The most distinctive residue of the binding site was a tryptophan, a broad aromatic side chain held in a loop of the target, where a binder's helix could lie against it. The target was an alpha/beta hydrolase fold domain-containing protein from Actinomycetes, and the binder was a minibinder of 93 residues. Every structure and every outcome described here was computed, not measured, and whether any of these designs truly binds is unknown.

Target sequence: MVGLAPRCACWHETAAVPAIALQLLIYPMLDDRTTLPDPELAPTAIWSYDDNITGWQALLGEHAGSESVSAYAAAARAADLSLLPPAYIDVGDLDIFRDEDLAYARRLARAGVTTEVHVHPGCPHVFDILAPNTAVSRRVIADRVRRLRGL

Starting binder sequence: GDDVVRLFFAVQFLLAILTLALLNNATPEVLDDDDDDTIRVRLRRDDGTVFEATIKRDPPFGRYKVEVYDDDDDGRVVSVEARPSIILVRVRR

Folding the sequences together gives this model.
Amino acid sequence: MVGLAPRCACWHETAAVPAIALQLLIYPMLDDRTTLPDPELAPTAIWSYDDNITGWQALLGEHAGSESVSAYAAAARAADLSLLPPAYIDVGDLDIFRDEDLAYARRLARAGVTTEVHVHPGCPHVFDILAPNTAVSRRVIADRVRRLRGL
Amino acid sequence: GDDVVRLFFAVQFLLAILTLALLNNATPEVLDDDDDDTIRVRLRRDDGTVFEATIKRDPPFGRYKVEVYDDDDDGRVVSVEARPSIILVRVRR
Repeated sequence: MVGLAPRCACWHETAAVPAIALQLLIYPMLDDRTTLPDPELAPTAIWSYDDNITGWQALLGEHAGSESVSAYAAAARAADLSLLPPAYIDVGDLDIFRDEDLAYARRLARAGVTTEVHVHPGCPHVFDILAPNTAVSRRVIADRVRRLRGL
Repeated sequence: GDDVVRLFFAVQFLLAILTLALLNNATPEVLDDDDDDTIRVRLRRDDGTVFEATIKRDPPFGRYKVEVYDDDDDGRVVSVEARPSIILVRVRR
């Protein structure tokens, strides 16, 4: 499974394991190369570009941003997305991850992967956790529930 | 720092627990943590039945695997695995 191979690679092909039914990508952090601040997003980002650099460095150490980074860690680096399971993606439009999530959704769709994507206006990173009682947060939770129940 | 990393993993834990709870129509209760890499969760379904799940952290890669105690009478068992940003949902057929 391209883009998810490291988990599948720990896996003997003779083991009886149910197929992955859904990739659930909630404001996902996909690309360790997201380092150049967008001046329209940076001033109000809850998860800042500096936070993102720190997070990737904690996960990848000195390899962050390098040519050796695995698609297992940074899914945006996967070259072939065909054969990946259906994907659900949501992200706020004030999230620094917005652009990389939309780019990944487009790549999934072009590869023939069933893809659902939502971009929520006025929402920063982790908005549903920070403000769970807003109308948009309730709507997002309902959409995630709907998608999960359709499995 | 360490605060950013802790926040990142806390979000991944929360998303995994919420996904499991939603798939099972259940309300989760986090139980006392007996070690740094394992969290036990009790899940109460709407009909009052209870099951438990164990969330294990694999520190080198920041992934979480949720194991559900199998109960043949309760319906489907769901395996959820959270990677840095992707939650993989498997369903029993």

That tryptophan was the target's W47. In the starting model, V4 and L7 on the binder's first helix rested against it. Further along the same helix, V11, L15, L22 and L23 covered a greasy surface formed by the target's I26, V126, I129, V145 and L148. The binder's last strand, strand 6, ran beside the target strand spanning A21 to I26, and I87 and V89 formed backbone-to-backbone hydrogen bonds with L24, A21 and L22. Between these two elements, binder loop residues F61, P84 and S85 met the target around P28, M29, L59 and Y72. Each mutant below was compared with the baseline, meaning the best design up to that point.

The first mutation was S85->G, in the loop just before strand 6. S85 had touched the target's P28 and M29, and its side chain had hydrogen-bonded to the backbone of M29. For the binder carrying S85->G, the predicted association with the target was on par with the baseline, which therefore stayed unchanged. G85 instead formed a backbone-to-backbone hydrogen bond with the target's I26. The new backbone bond may have made up for the lost side-chain bond.

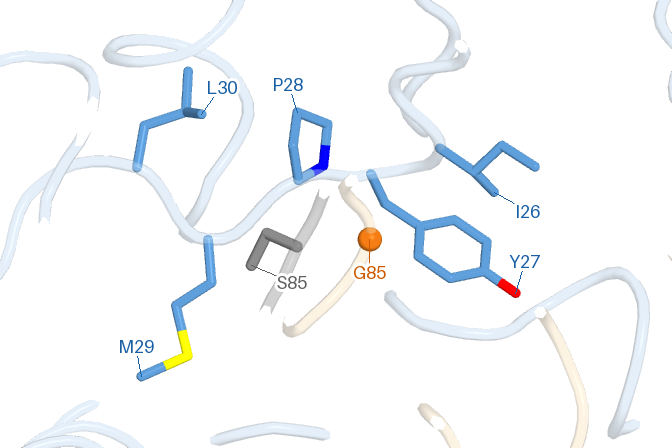
Close-up of S85->G near the target's I26, P28 and M29, with the old side chain in gray, the new one in orange and the target's residues in blue. The close-ups each come from a single predicted structure, whose polar contacts are dashed; the discussion ignores those that don't recur across predictions.

The next mutant combined L18->R on helix 1 with P84->N in the loop before strand 6. L18 had made no lasting contact with the target, while P84 had rested on the target's L59. The L18->R + P84->N mutant was expected to bind the target more tightly than the baseline, and both mutations were carried forward. R18 formed a salt bridge with the target's D128, although it also sat near the like-charged R144. The side chain of N84 hydrogen-bonded to the backbone of the target's A73. These new polar interactions may have contributed, but the pair was tested together and the gain could not be assigned to either mutation.

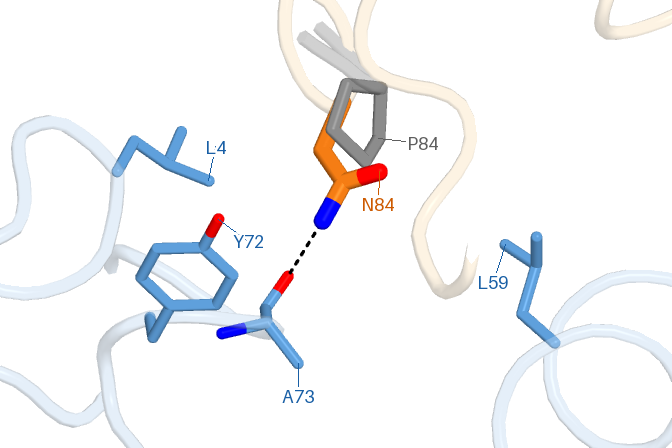
Close-up of P84->N near the target's L59, Y72 and A73.

N84->F was then combined with L88->M, a mutation in strand 6. N84 had held the backbone of the target's A73 through its side chain, and L88 had lain against the target's I20. With N84->F + L88->M in place, the binder was predicted to bind the target less readily than the baseline, so neither mutation was kept. F84 covered the target's L59 and A73, and M88 reached Q23 as well as I20. The mutant thus gained nonpolar contact and still fared worse. One possible reason was that phenylalanine could not replace the hydrogen bond of the asparagine side chain, though the pair left the cause open.

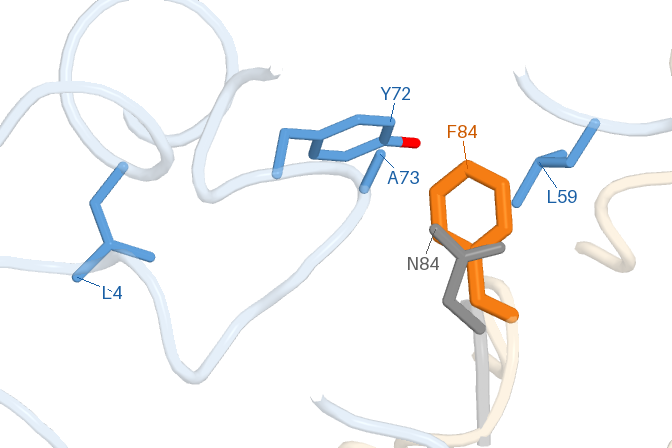
Close-up of N84->F near the target's L59, Y72 and A73.

The mutation I86->W fell at the start of strand 6, where I86 had nestled between the target's L25 and L30. As for the I86->W mutant, it was predicted to bind the target worse than the baseline, and I86 was retained. W86 kept its contact with L25 and met A75, but no longer touched L30. Nearby, S85 lost its hydrogen bond to the backbone of M29. Tryptophan is much larger than isoleucine, and its bulk probably disturbed a closely fitted edge.

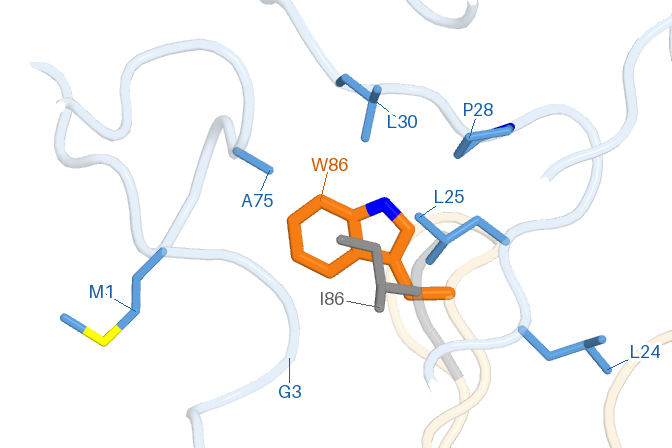
Close-up of I86->W near the target's L25, L30 and A75.

R83->P changed the end of strand 5, where R83 had lain along the target's Y72. For the binder carrying R83->P, the predicted association with the target was on par with the baseline, and the mutation was not adopted. P83 touched the target's L59 instead of Y72, and N84 lost its hydrogen bond to the backbone of A73. The new nonpolar contact with L59 may have offset part of what was lost.

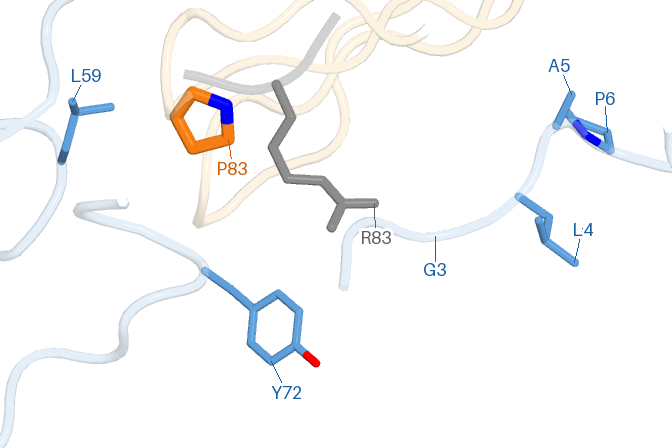
Close-up of R83->P near the target's L59 and Y72.

N84->Q returned to the loop position whose asparagine side chain hydrogen-bonded to the backbone of the target's A73. The N84->Q mutant was expected to bind the target as well as the baseline, which was left as it stood. Q84 still lay against A73, but the hydrogen bond was absent from the model. Glutamine is also polar and only slightly longer than asparagine, which may be why the exchange was tolerated.

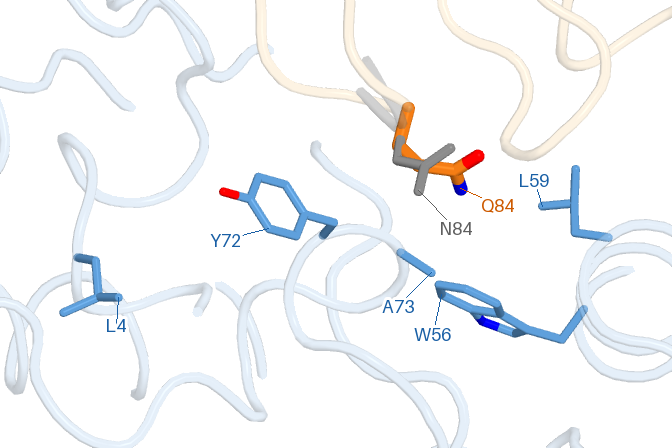
Close-up of N84->Q near the target's W56, L59, Y72 and A73.

N25->D altered a loop residue after helix 1 that had hydrogen-bonded to the target's R149. With N25->D in place, the binder was predicted to bind the target as readily as before, and N25 was kept. D25 made only a fleeting contact with R149, despite their opposite charges, while F9 on helix 1 came to rest on the target's L59. The contacts did not clearly explain why the outcome held steady.

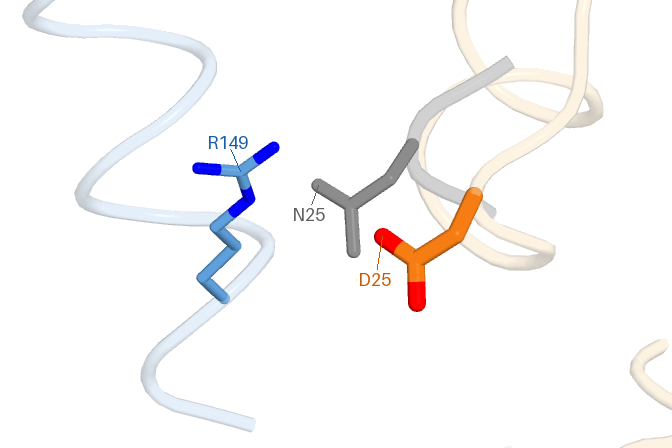
Close-up of N25->D near the target's R149.

Two helix 1 mutations, F8->W and L14->P, were then made together. F8 had covered the target's M29 and W47, while L14 had only grazed I129. As for the F8->W + L14->P mutant, it was predicted to bind the target far worse than the baseline, and both mutations were dropped. The model could not place either new side chain reliably against the target. Proline is poorly suited to the middle of a helix, so L14->P may well have disrupted this one, but the contribution of F8->W was never separated from it.

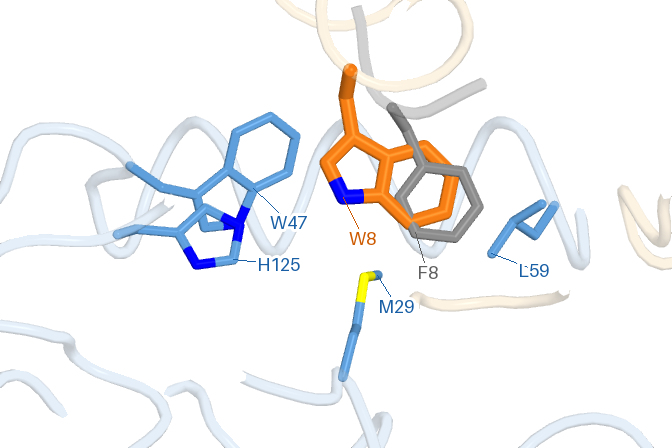
Close-up of F8->W near the target's M29, W47 and L59.

V80->L lay in strand 5, at a position where V80 had made no lasting contact with the target. For the binder carrying V80->L, the association with the target was predicted to be favored over the baseline, and the mutation was carried forward. L80 did not touch the target either, although F61 now reached L59. Leucine is slightly larger than valine and may have filled space within the binder, but the contacts did not establish this.

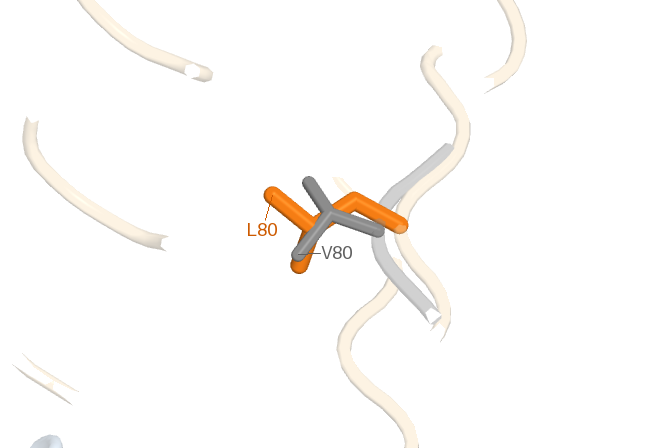
Close-up of V80->L, with no target residue close enough to be drawn.

N84->F was next tested alone, in the baseline that now contained L80. N84 was again hydrogen-bonded through its side chain to the backbone of the target's A73. The N84->F mutant was expected to bind the target far less tightly than the baseline, and N84 stayed. F84 pressed against the target's M29, W56 and L59, and its backbone hydrogen-bonded to that of M29. Meanwhile F61 lost L59, T19 lost L148 and S85 lost P28. The large aromatic ring probably displaced its neighbors, so its own added contacts did not amount to a better interface. Here the loss belonged to N84->F without a partner mutation.

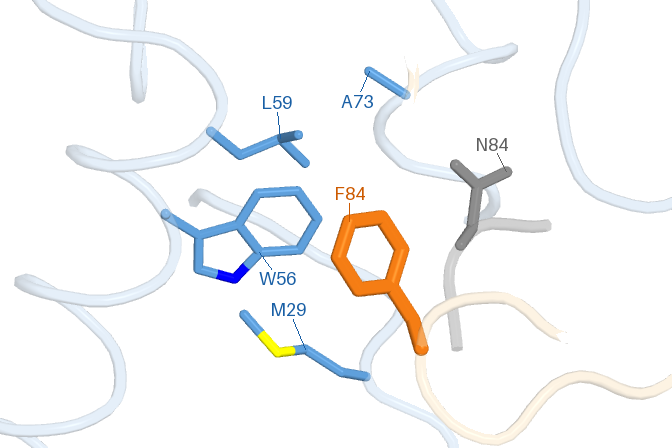
Close-up of N84->F near the target's M29, W56, L59 and A73, with the old binder laid onto the new pose.

G1->I, at the binder's first residue, was paired with F61->G, in the loop before strand 4. G1 had brushed the target's T54 and A58, whereas F61 had covered L59 and A73. With G1->I + F61->G in place, the binder was predicted to bind the target less readily than the baseline, which was retained. I1 settled on T54, but G61 had almost nothing left to offer L59. Removing an aromatic side chain from this nonpolar patch was a likely cause, though the paired test did not prove it.

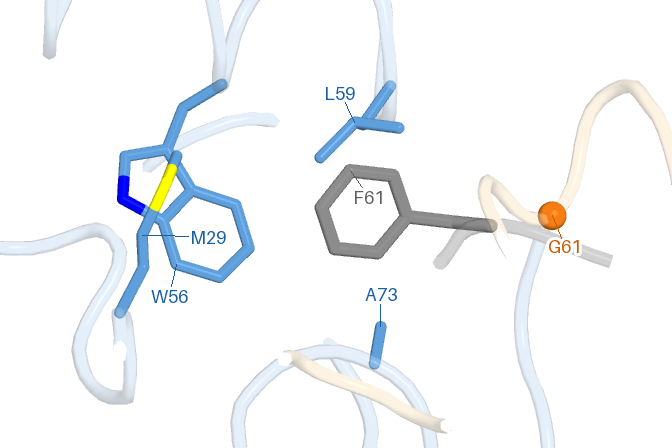
Close-up of F61->G near the target's M29, W56, L59 and A73.

R90->W replaced a strand 6 arginine whose side chain had hydrogen-bonded to the backbone of the target's P18 while lying against P18, A19 and I20. As for the R90->W mutant, it was predicted to bind the target worse than the baseline, so R90 was kept. W90 preserved the hydrogen bond and its contacts with A19 and I20, but no longer lay against P18, and F61 lost L59. These modest changes did not fully explain the decline.

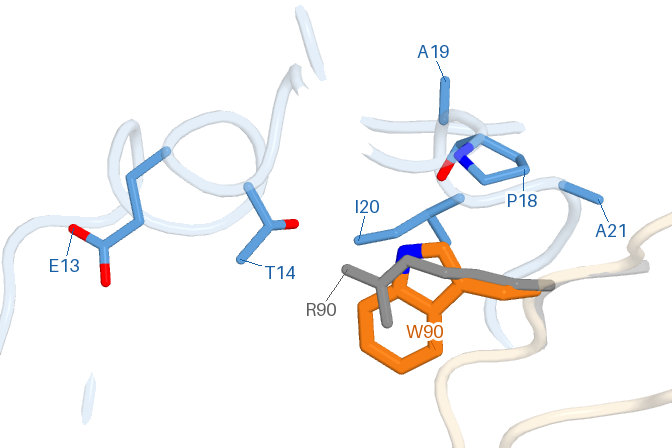
Close-up of R90->W near the target's P18, A19 and I20.

L23->F on helix 1 was combined with S85->Q in the loop before strand 6. L23 had rested on the target's L148, while S85 had touched P28 and M29 and hydrogen-bonded through its side chain to the backbone of M29. For the binder carrying L23->F + S85->Q, the predicted association with the target was on par with the baseline, and neither mutation was adopted. F23 kept L148. Q85 leaned on Y27 and formed a backbone-to-backbone hydrogen bond with I26. As with the earlier glycine, this backbone bond may have compensated for the lost serine contact.

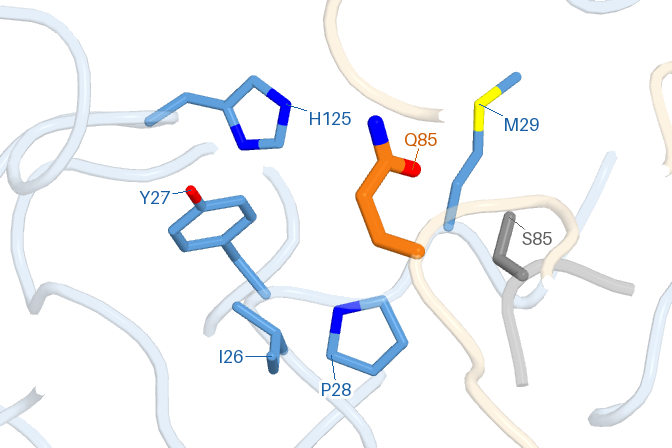
Close-up of S85->Q near the target's I26, Y27, P28 and M29.

R18->Y removed the helix 1 arginine that had formed a salt bridge with the target's D128 close to the like-charged R144. The R18->Y mutant was expected to bind the target as well as the baseline, and R18 remained. Y18 made no lasting contact with the target. Losing the attraction to D128 may have been balanced by relief from the repulsion of R144.

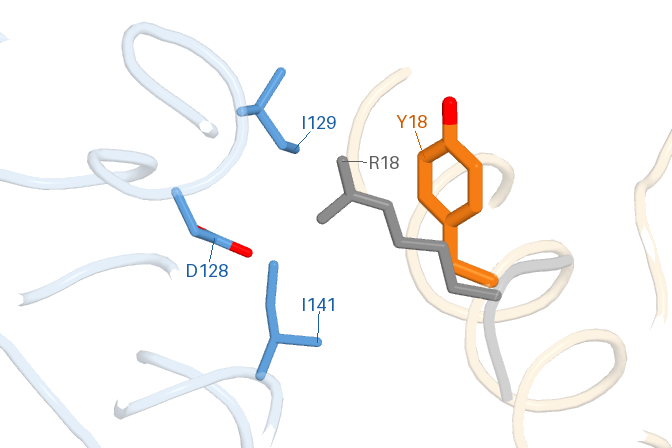
Close-up of R18->Y near the target's D128, I129 and I141.

S85->G was then made again, now in a baseline carrying R18, L80 and N84. S85 had the same contacts as before, with P28 and M29 and with the backbone of M29. With S85->G in place, the binder was predicted to bind the target more readily than the baseline, and the mutation was carried forward. G85 again formed a backbone-to-backbone hydrogen bond with I26, while F8 and F9 gained contact with L59. The same mutation had made no clear difference in the starting design, so its benefit probably depended on the surrounding sequence.

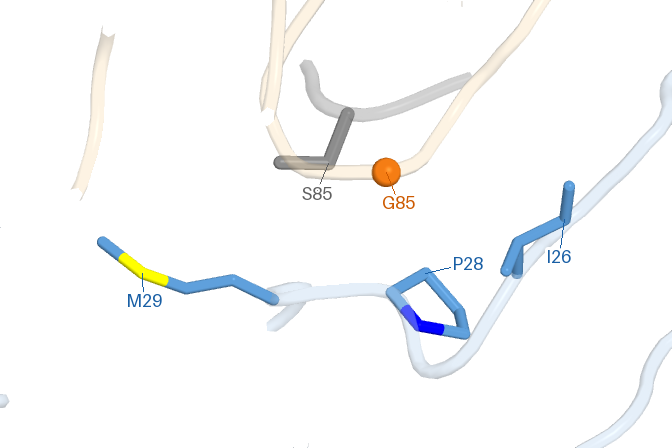
Close-up of S85->G in the later baseline, near the target's I26, P28 and M29.

L14->T on helix 1 was paired with I55->V in strand 3. L14 had rested on the target's I129, and I55 had made no lasting contact with the target. As for the L14->T + I55->V mutant, it was predicted to bind the target about as well as the baseline, which stayed in place. T14 still met I129, and V55 remained away from the target. Threonine keeps a small nonpolar portion, which may have been enough for this contact.

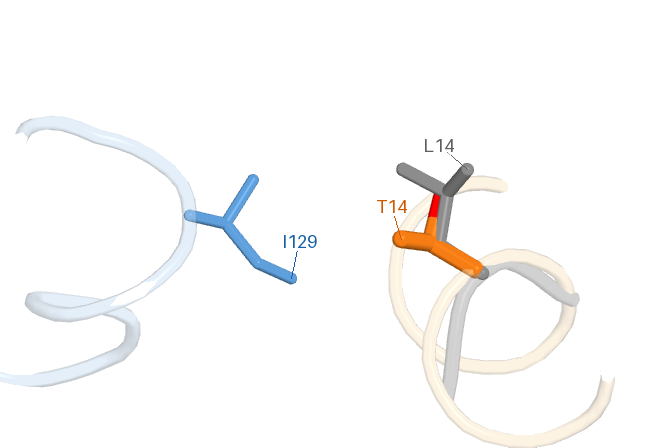
Close-up of L14->T near the target's I129.

The best design overall was therefore the one carrying L18->R, P84->N, V80->L and S85->G, predicted to bind far better than the starting binder.

Final binder sequence: GDDVVRLFFAVQFLLAIRTLALLNNATPEVLDDDDDDTIRVRLRRDDGTVFEATIKRDPPFGRYKVEVYDDDDDGRVVSLEARNGIILVRVRR

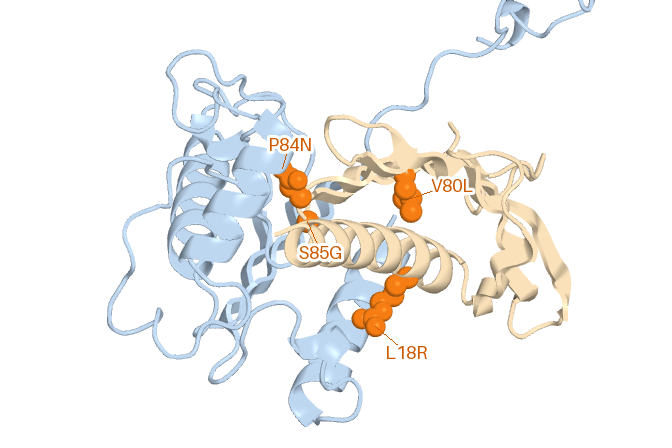
The whole final complex, with the target in pale blue, the binder in pale orange and the side chains that differ from the start as orange spheres.

Taken together, the predictions favored a binder that offers this target a nonpolar helix face and a well-matched edge strand. On helix 1, V4, F8, V11, L15, L22 and L23 supplied aliphatic or aromatic side chains for the surface running from W47 to L148. Position 14 accepted leucine or threonine, whereas proline there is best avoided, although it was tested only alongside F8->W. On strand 6, I87 and V89 carried the backbone pairing with the target's A21, L22 and L24. The predictions favored keeping I86 and R90 beside them, since tryptophan did worse at either position.

The connecting loop called for small or polar residues. Asparagine and glutamine were comparable at position 84, and phenylalanine should be avoided. At position 85, glycine was at least as good as serine and better in the later baseline. F61 appeared to be worth keeping for its aromatic contact near L59, Y72 and A73, though its replacement by glycine was never tested alone. Arginine at position 18 could pair with D128, but tyrosine did equally well, so the salt bridge did not appear essential. Finally, L80 was favored over V80 without touching the target, a reminder that a useful mutation need not lie at the interface.